Side-chain variants of a minibinder against an ArsR-type helix-turn-helix protein

The starting design is a 69-residue minibinder whose three helices all rest against its target, an HTH arsR-type domain-containing protein from Actinomycetes. All structures and binding changes described here are computed predictions, not laboratory measurements.

Target sequence: MSYRALSIYTECMECCSLCDGPLSDGEAERLAALFKVLSDPVRLQLLSEIEAAGCGPLTVNDLVGRTSLSQPTVSHHLKLLTDAGLLRKVRVGRSVLHEVQPEPFKELQKVLDLS

Starting binder sequence: MSKEERFEKRKKLAKRIFKRYKSKGEVSEFLLIFLLAALGGDAEDKEDMKKMKKKARAFYRELKELRNQ

This is the structural model for those sequences.
Amino acid sequence: MSYRALSIYTECMECCSLCDGPLSDGEAERLAALFKVLSDPVRLQLLSEIEAAGCGPLTVNDLVGRTSLSQPTVSHHLKLLTDAGLLRKVRVGRSVLHEVQPEPFKELQKVLDLS
Amino acid sequence: MSKEERFEKRKKLAKRIFKRYKSKGEVSEFLLIFLLAALGGDAEDKEDMKKMKKKARAFYRELKELRNQ
């Protein structure tokens, strides 16, 4: 099932936020923090590499090999992305893999009102 | 540097990343959303968010056009 653009939530009991409602102050702060995490060139590059790999999650070493970045740099930024909820760590044997999470993507589509 | 100048720098960066992955045939909707969200890095309050949304939607249309070329 694809994550095609969902309309603004239609099932909310609060009428203002059903289609075009304004952001609450708490939602705006949360999204501003998320935008700041995404606005870093290194983090954008790493996310782009993980997404470009398709469905396959990647290790730190995979990302080092796909970029000109050092391992400490990759590890640092992956932690920031994971802490923000944009990536999830998945353990497969001794390896730790990173995959893009769909839920923040849905939230961003809703906020940006993309169709 | 003004907020407008920072936004234009972020937009130029987003375009470079887009073109890199377009040349590889790897531009998904996820990537587009991440590039648009990156434009909001200077947004600090609701008014900034409104302005960013307008500009991001215009940029989204631009990127979709480029993807189809």

Binder helix 1 runs along the target from S39 to A52. Helix 2 covers a largely hydrophobic surface that includes target F35, L44, L47 and F105, and also meets the acidic target E51. Helix 3 lies against target L31, F35, L112 and L114 and forms salt bridges with target D25 and D113. Each variant is made from, and compared with, the best design so far, called the incumbent. All mutations are in the binder.

L13F enlarges a helix 1 leucine that rests on target P41. Predicted affinity is essentially unchanged, and the starting design remains the incumbent. The ring also reaches target L44, apparently to little effect.

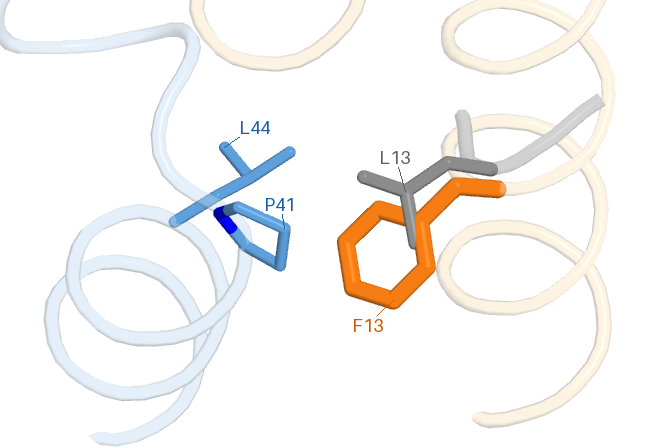
L13F beside target P41 and L44, with the old side chain in gray, the new one in orange and target residues in blue. These views use one predicted model apiece and draw its polar contacts as dashes; the text goes by what most predictions agree on, which may be fewer bonds.

F30R replaces a helix 2 phenylalanine lying against target E51 and F105. This variant is predicted to bind better and becomes the incumbent. Arginine keeps both contacts and adds a salt bridge to target E51. Its long aliphatic stem and charged tip probably suit a spot where an aromatic ring adjoins an acid.

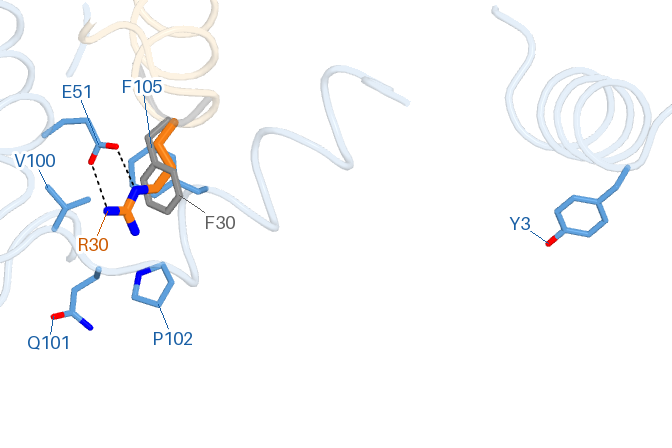
F30R with nearby target residues, including E51, V100, P102 and F105.

Y21F and G40M come together. In helix 1, Y21 contacts target S48 and A52 and hydrogen-bonds to target E49; in helix 2, G40 only grazes target F35. Predicted affinity increases greatly, and both mutations are carried forward. F21 still lies against the same residues without the hydrogen bond, M40 settles onto target F35 and L112, and binder R10 loses its hydrogen bonds to target S39. Filling the hydrophobic space left by glycine is a plausible reason for the gain, although neither mutation is tested alone.

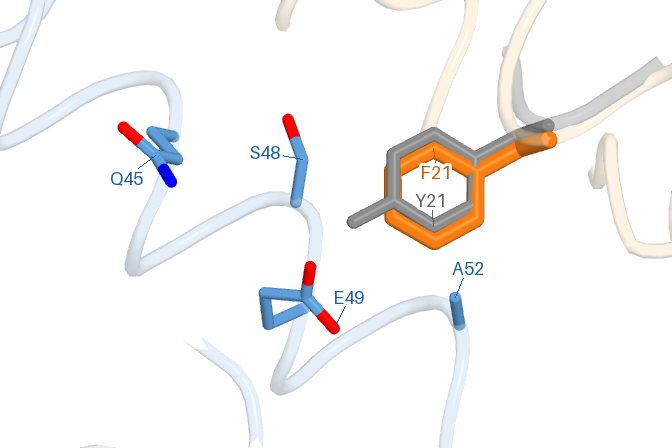
Y21F beside target Q45, S48, E49 and A52.

L31R changes a helix 2 leucine touching target S48, while M49V shortens a helix 3 methionine spanning target L31, A32 and F35. The pair is predicted to bind far worse and is dropped. R31 hydrogen-bonds to target S48 and pairs with target E51, V49 contacts only target L23, and binder K24 replaces R20 as the partner of target E49. The new polar contacts may not repay the cost of confining a charge or uncovering hydrophobic surface.

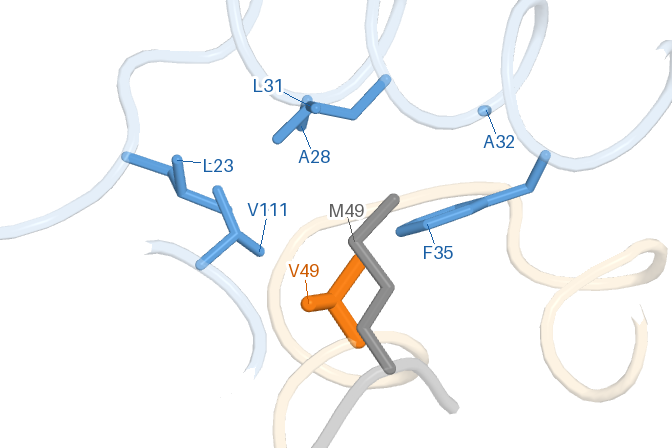
M49V among target L23, A28, L31, A32, F35 and V111.

E26M alters a loop glutamate that just brushes target A52. Predicted binding holds level, so the incumbent stays. Methionine makes the same marginal contact, suggesting that this position contributes little.

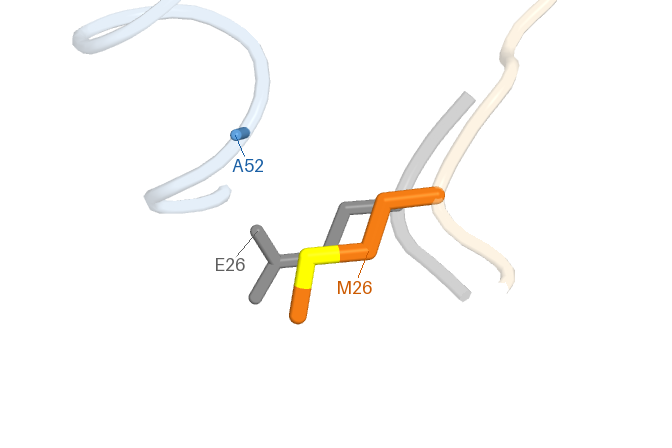
E26M near target A52.

R30H and I33L both fall in helix 2. R30 forms its salt bridge with target E51 and touches target V100 and F105, while I33 contacts target F105, L108, Q109 and L114. Together the mutations are expected to hurt binding, and neither is kept. Histidine offers a hydrogen bond in place of the salt bridge and loses target V100; leucine no longer reaches target L114. Either the mostly neutral histidine or the reduced packing could be responsible.

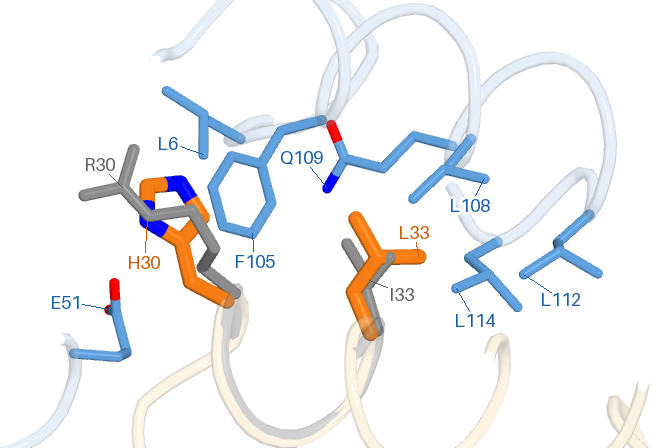
R30H and I33L with target residues including E51, F105, L108, Q109 and L114.

F21I removes the ring that covers target S48, E49 and A52. The variant is predicted to bind about as well as the incumbent, which is retained. Isoleucine touches only target A52, and binder K24 gains a salt bridge to target E49. The broader reach of the ring appears dispensable.

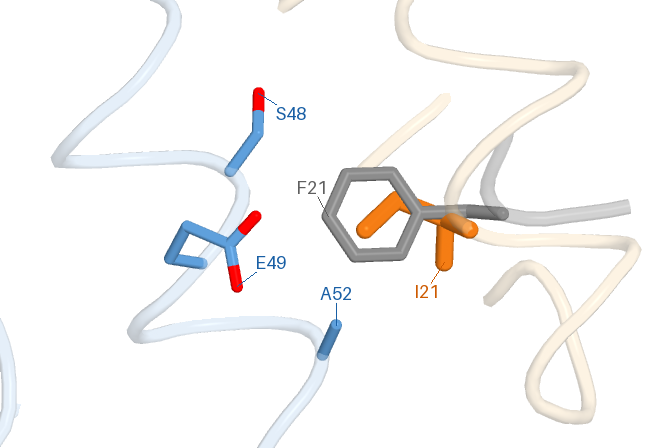
F21I beside target S48, E49 and A52.

R30E reverses the charge of the arginine paired with target E51. Predicted affinity decreases, and R30 stays. The glutamate still lies against target E51 and F105, but now brings like charges together. Exchanging attraction for repulsion is the likely cause, consistent with the result for F30R.

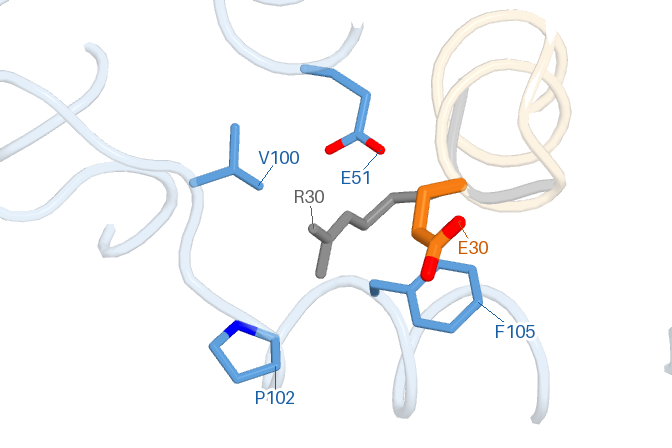
R30E with target E51, V100, P102 and F105.

I17L changes a helix 1 residue resting on target L44, and G41I adds a side chain to a loop glycine that skims target F35, K36 and S39. By the model, this variant is much less likely to bind, and it is set aside. L17 adds target P41, I41 presses against target K36 and S39, and binder R10, R20 and F21 lose some contacts as others form. A branched residue may strain the loop or crowd the target and so shift helix 1, though I17L could also contribute.

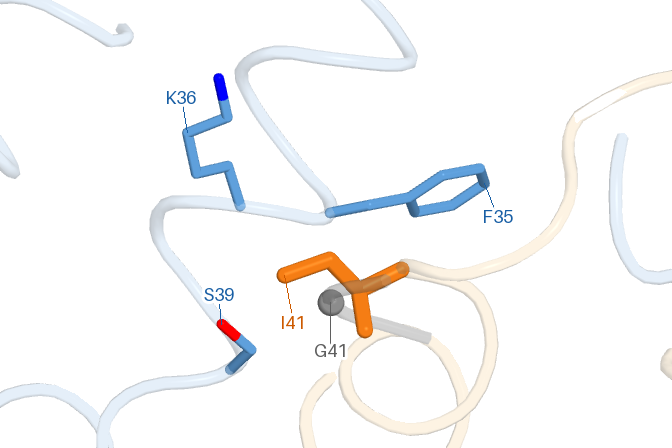
G41I next to target F35, K36 and S39.

A43Y puts a large aromatic residue in place of a loop alanine in faint contact with target A32. The mutation is predicted to diminish binding and is not adopted. Tyrosine now sits on target A32, while binder M49 loses that residue and picks up target V111. The ring may be displacing a neighbor that already covers this patch.

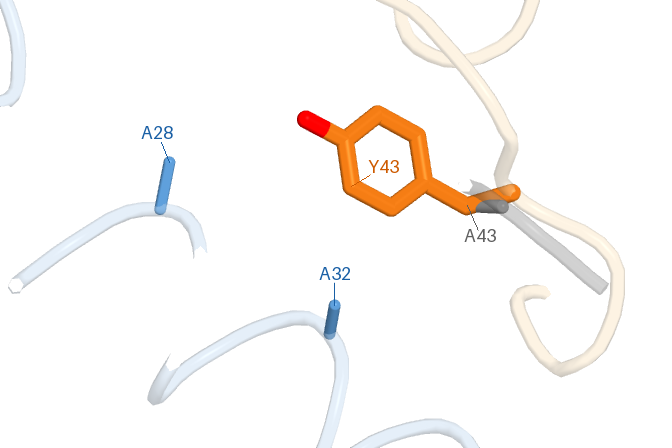
A43Y near target A28 and A32.

G41W and R57W introduce tryptophans at the loop glycine near target F35, K36 and S39 and at a helix 3 arginine. That arginine forms a salt bridge with target D113 and hydrogen-bonds to the backbone of target L112 and D113. Predicted affinity falls sharply, and the incumbent stands. The variant cannot be placed reliably on the target, so its contacts are unknown. Crowding at binder position 41 would fit both this result and the variant containing G41I.

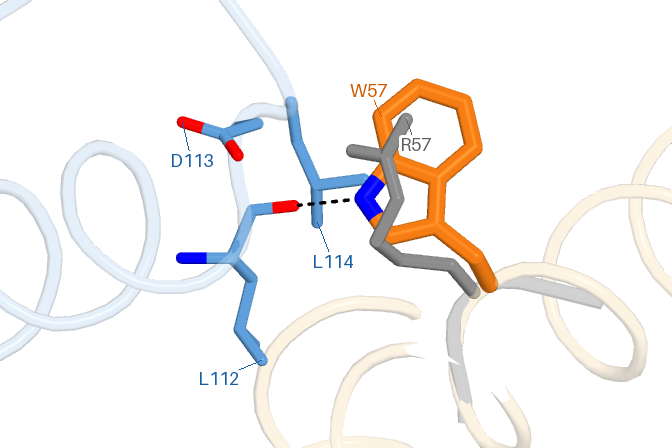
R57W with target L112, D113 and L114.

F21V trims the ring over target S48, E49 and A52, and R57A removes the arginine bound to target L112 and D113. There is no appreciable change in predicted binding, and neither is carried forward. V21 keeps only target A52, A57 scarcely reaches target L114, and binder F34 gains target F105. The R57 salt bridge thus seems inessential, which points to added bulk as the trouble with the double tryptophan variant.

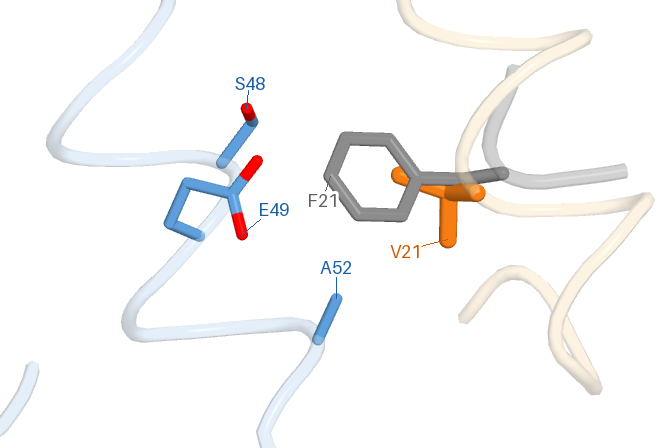
F21V beside target S48, E49 and A52.

F21P replaces the same ring, this time alongside L35K, which changes a helix 2 leucine touching target L44. The combination is expected to hurt binding severely and is discarded. No dependable binding arrangement emerges, so only general chemistry offers reasons: proline can disrupt helix 1, and lysine would bring a charge to a hydrophobic contact.

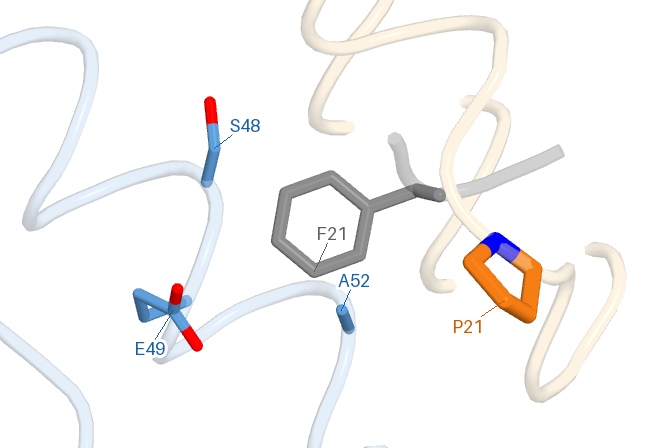
F21P, with the variant laid onto the incumbent's pose, near target S48, E49 and A52.

K53V replaces a helix 3 lysine that lies on target L112 and hydrogen-bonds to the backbone of target V111. Predicted affinity stays about where it was, and K53 remains. Valine preserves the packing without the hydrogen bond, which therefore seems to matter little.

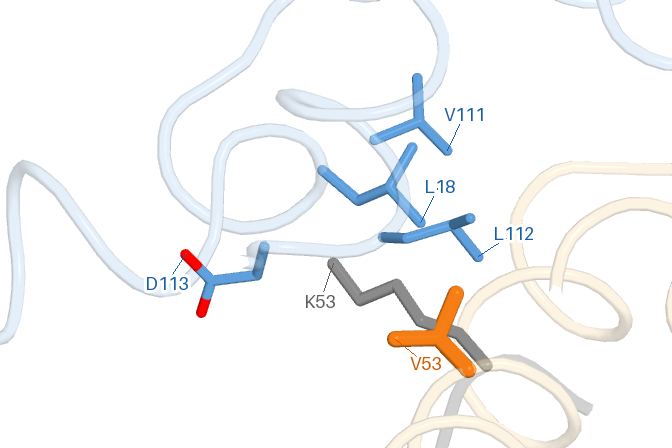
K53V with target L18, V111, L112 and D113.

F34I substitutes a smaller, branched side chain for a helix 2 ring that contacts target L47 and V100. It is predicted to boost binding, making this variant the incumbent. Isoleucine keeps target L47 and trades target V100 for E51 and F105. Elsewhere, binder L13 gains target L44, while binder I33 and A37 lose target L108. The compact residue may let the helix seat more comfortably, but these mixed changes do not clearly explain the gain.

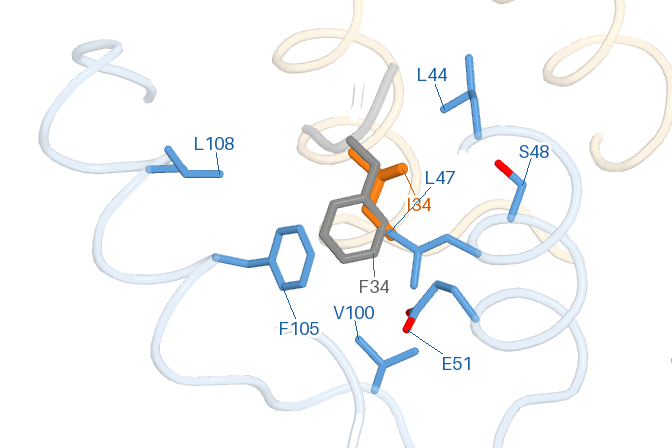
F34I among target residues including L47, E51, V100 and F105.

K15R exchanges basic residues at a helix 1 position with no persistent target contact. The modelled effect on binding is negligible, and the incumbent is unchanged. Arginine does not engage the target either, which probably accounts for the result.

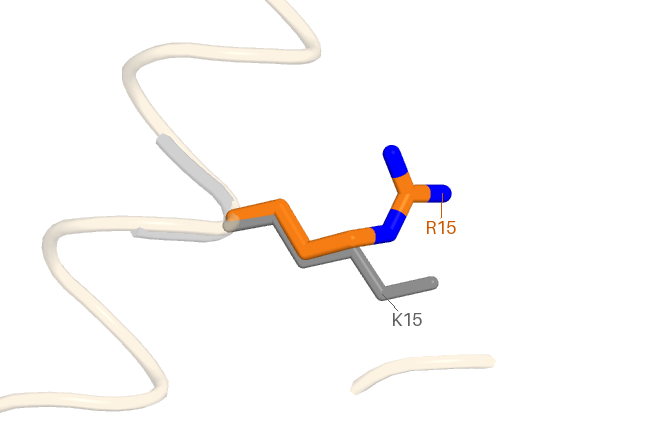
K15R, with no target residue close enough to be drawn.

L36V shortens a helix 2 leucine on target L114, and M49I replaces the methionine covering target A28, L31, A32 and F35. The model makes this variant more likely to bind, and both mutations join the incumbent. V36 retains target L114, while I49 exchanges target A32 for L23. Binder Y60 gains target S115, and binder K46 loses its hydrogen bond to the backbone of target L23. A closer hydrophobic fit may be the reason; unlike the earlier V49, I49 still reaches target L31 and F35.

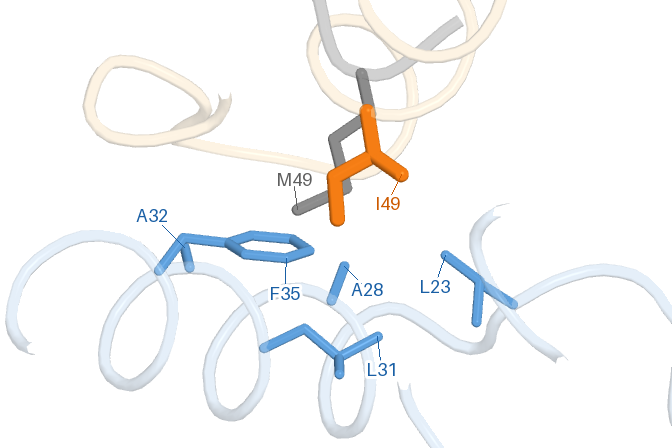
M49I among target L23, A28, L31, A32 and F35.

E26Q neutralizes the loop glutamate at the edge of target A52, and I49M restores methionine where isoleucine touches target L23, A28, L31 and F35. Predicted binding is comparable, so the incumbent is kept. Q26 remains peripheral, M49 resumes its former contacts, and the binder K46 hydrogen bond returns. The two residues at position 49 appear interchangeable, hinting that L36V mattered in the preceding variant, although it is never tested alone.

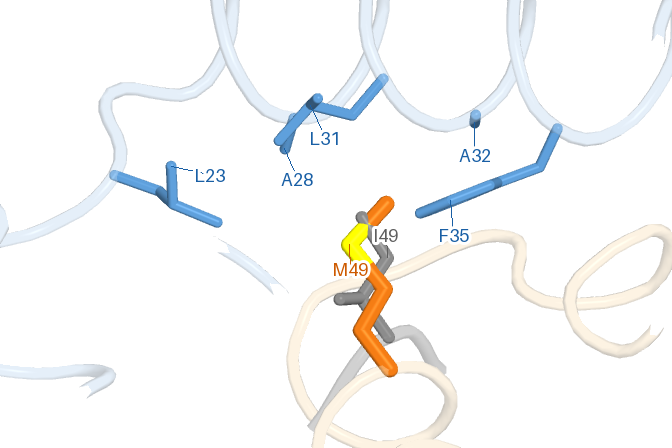
I49M among target L23, A28, L31, A32 and F35.

The best design overall carries Y21F, F30R, F34I, L36V, G40M and M49I. It is predicted to bind far better than the starting design, with a confidently modelled interface.

Final binder sequence: MSKEERFEKRKKLAKRIFKRFKSKGEVSERLLIILVAALMGDAEDKEDIKKMKKKARAFYRELKELRNQ

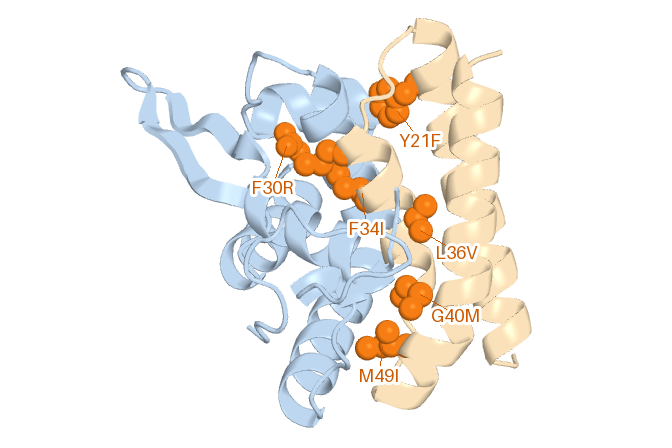
The final complex, with the target in pale blue, the binder in pale orange and side chains that differ from the start as orange spheres.

For this target, the predictions favor a hydrophobic binder face centered on helix 2, with fit counting for more than size. That face places I34 against target L47 and F105, I33 against target F105 and Q109, V36 against target L114, and M40 over target F35 and L112, though support for V36 and M40 comes from paired mutations. At binder position 30 they favor arginine, which can both lie on target F105 and pair with target E51. On helix 3, position 49 is best served by isoleucine or methionine reaching target L31 and F35. On helix 1, L13 and I17 cover target L44, and position 21 accepts phenylalanine, isoleucine or valine. Binder positions 15, 26 and 53 tolerate the changes tried, and position 57 tolerates alanine.

The predictions disfavor an acid at binder position 30 and a bulky ring at loop position 43. With less certainty, because the mutations come in pairs, they also argue against large residues in place of binder G41, positive charges in place of binder L31 or L35, valine at position 49, and proline within helix 1.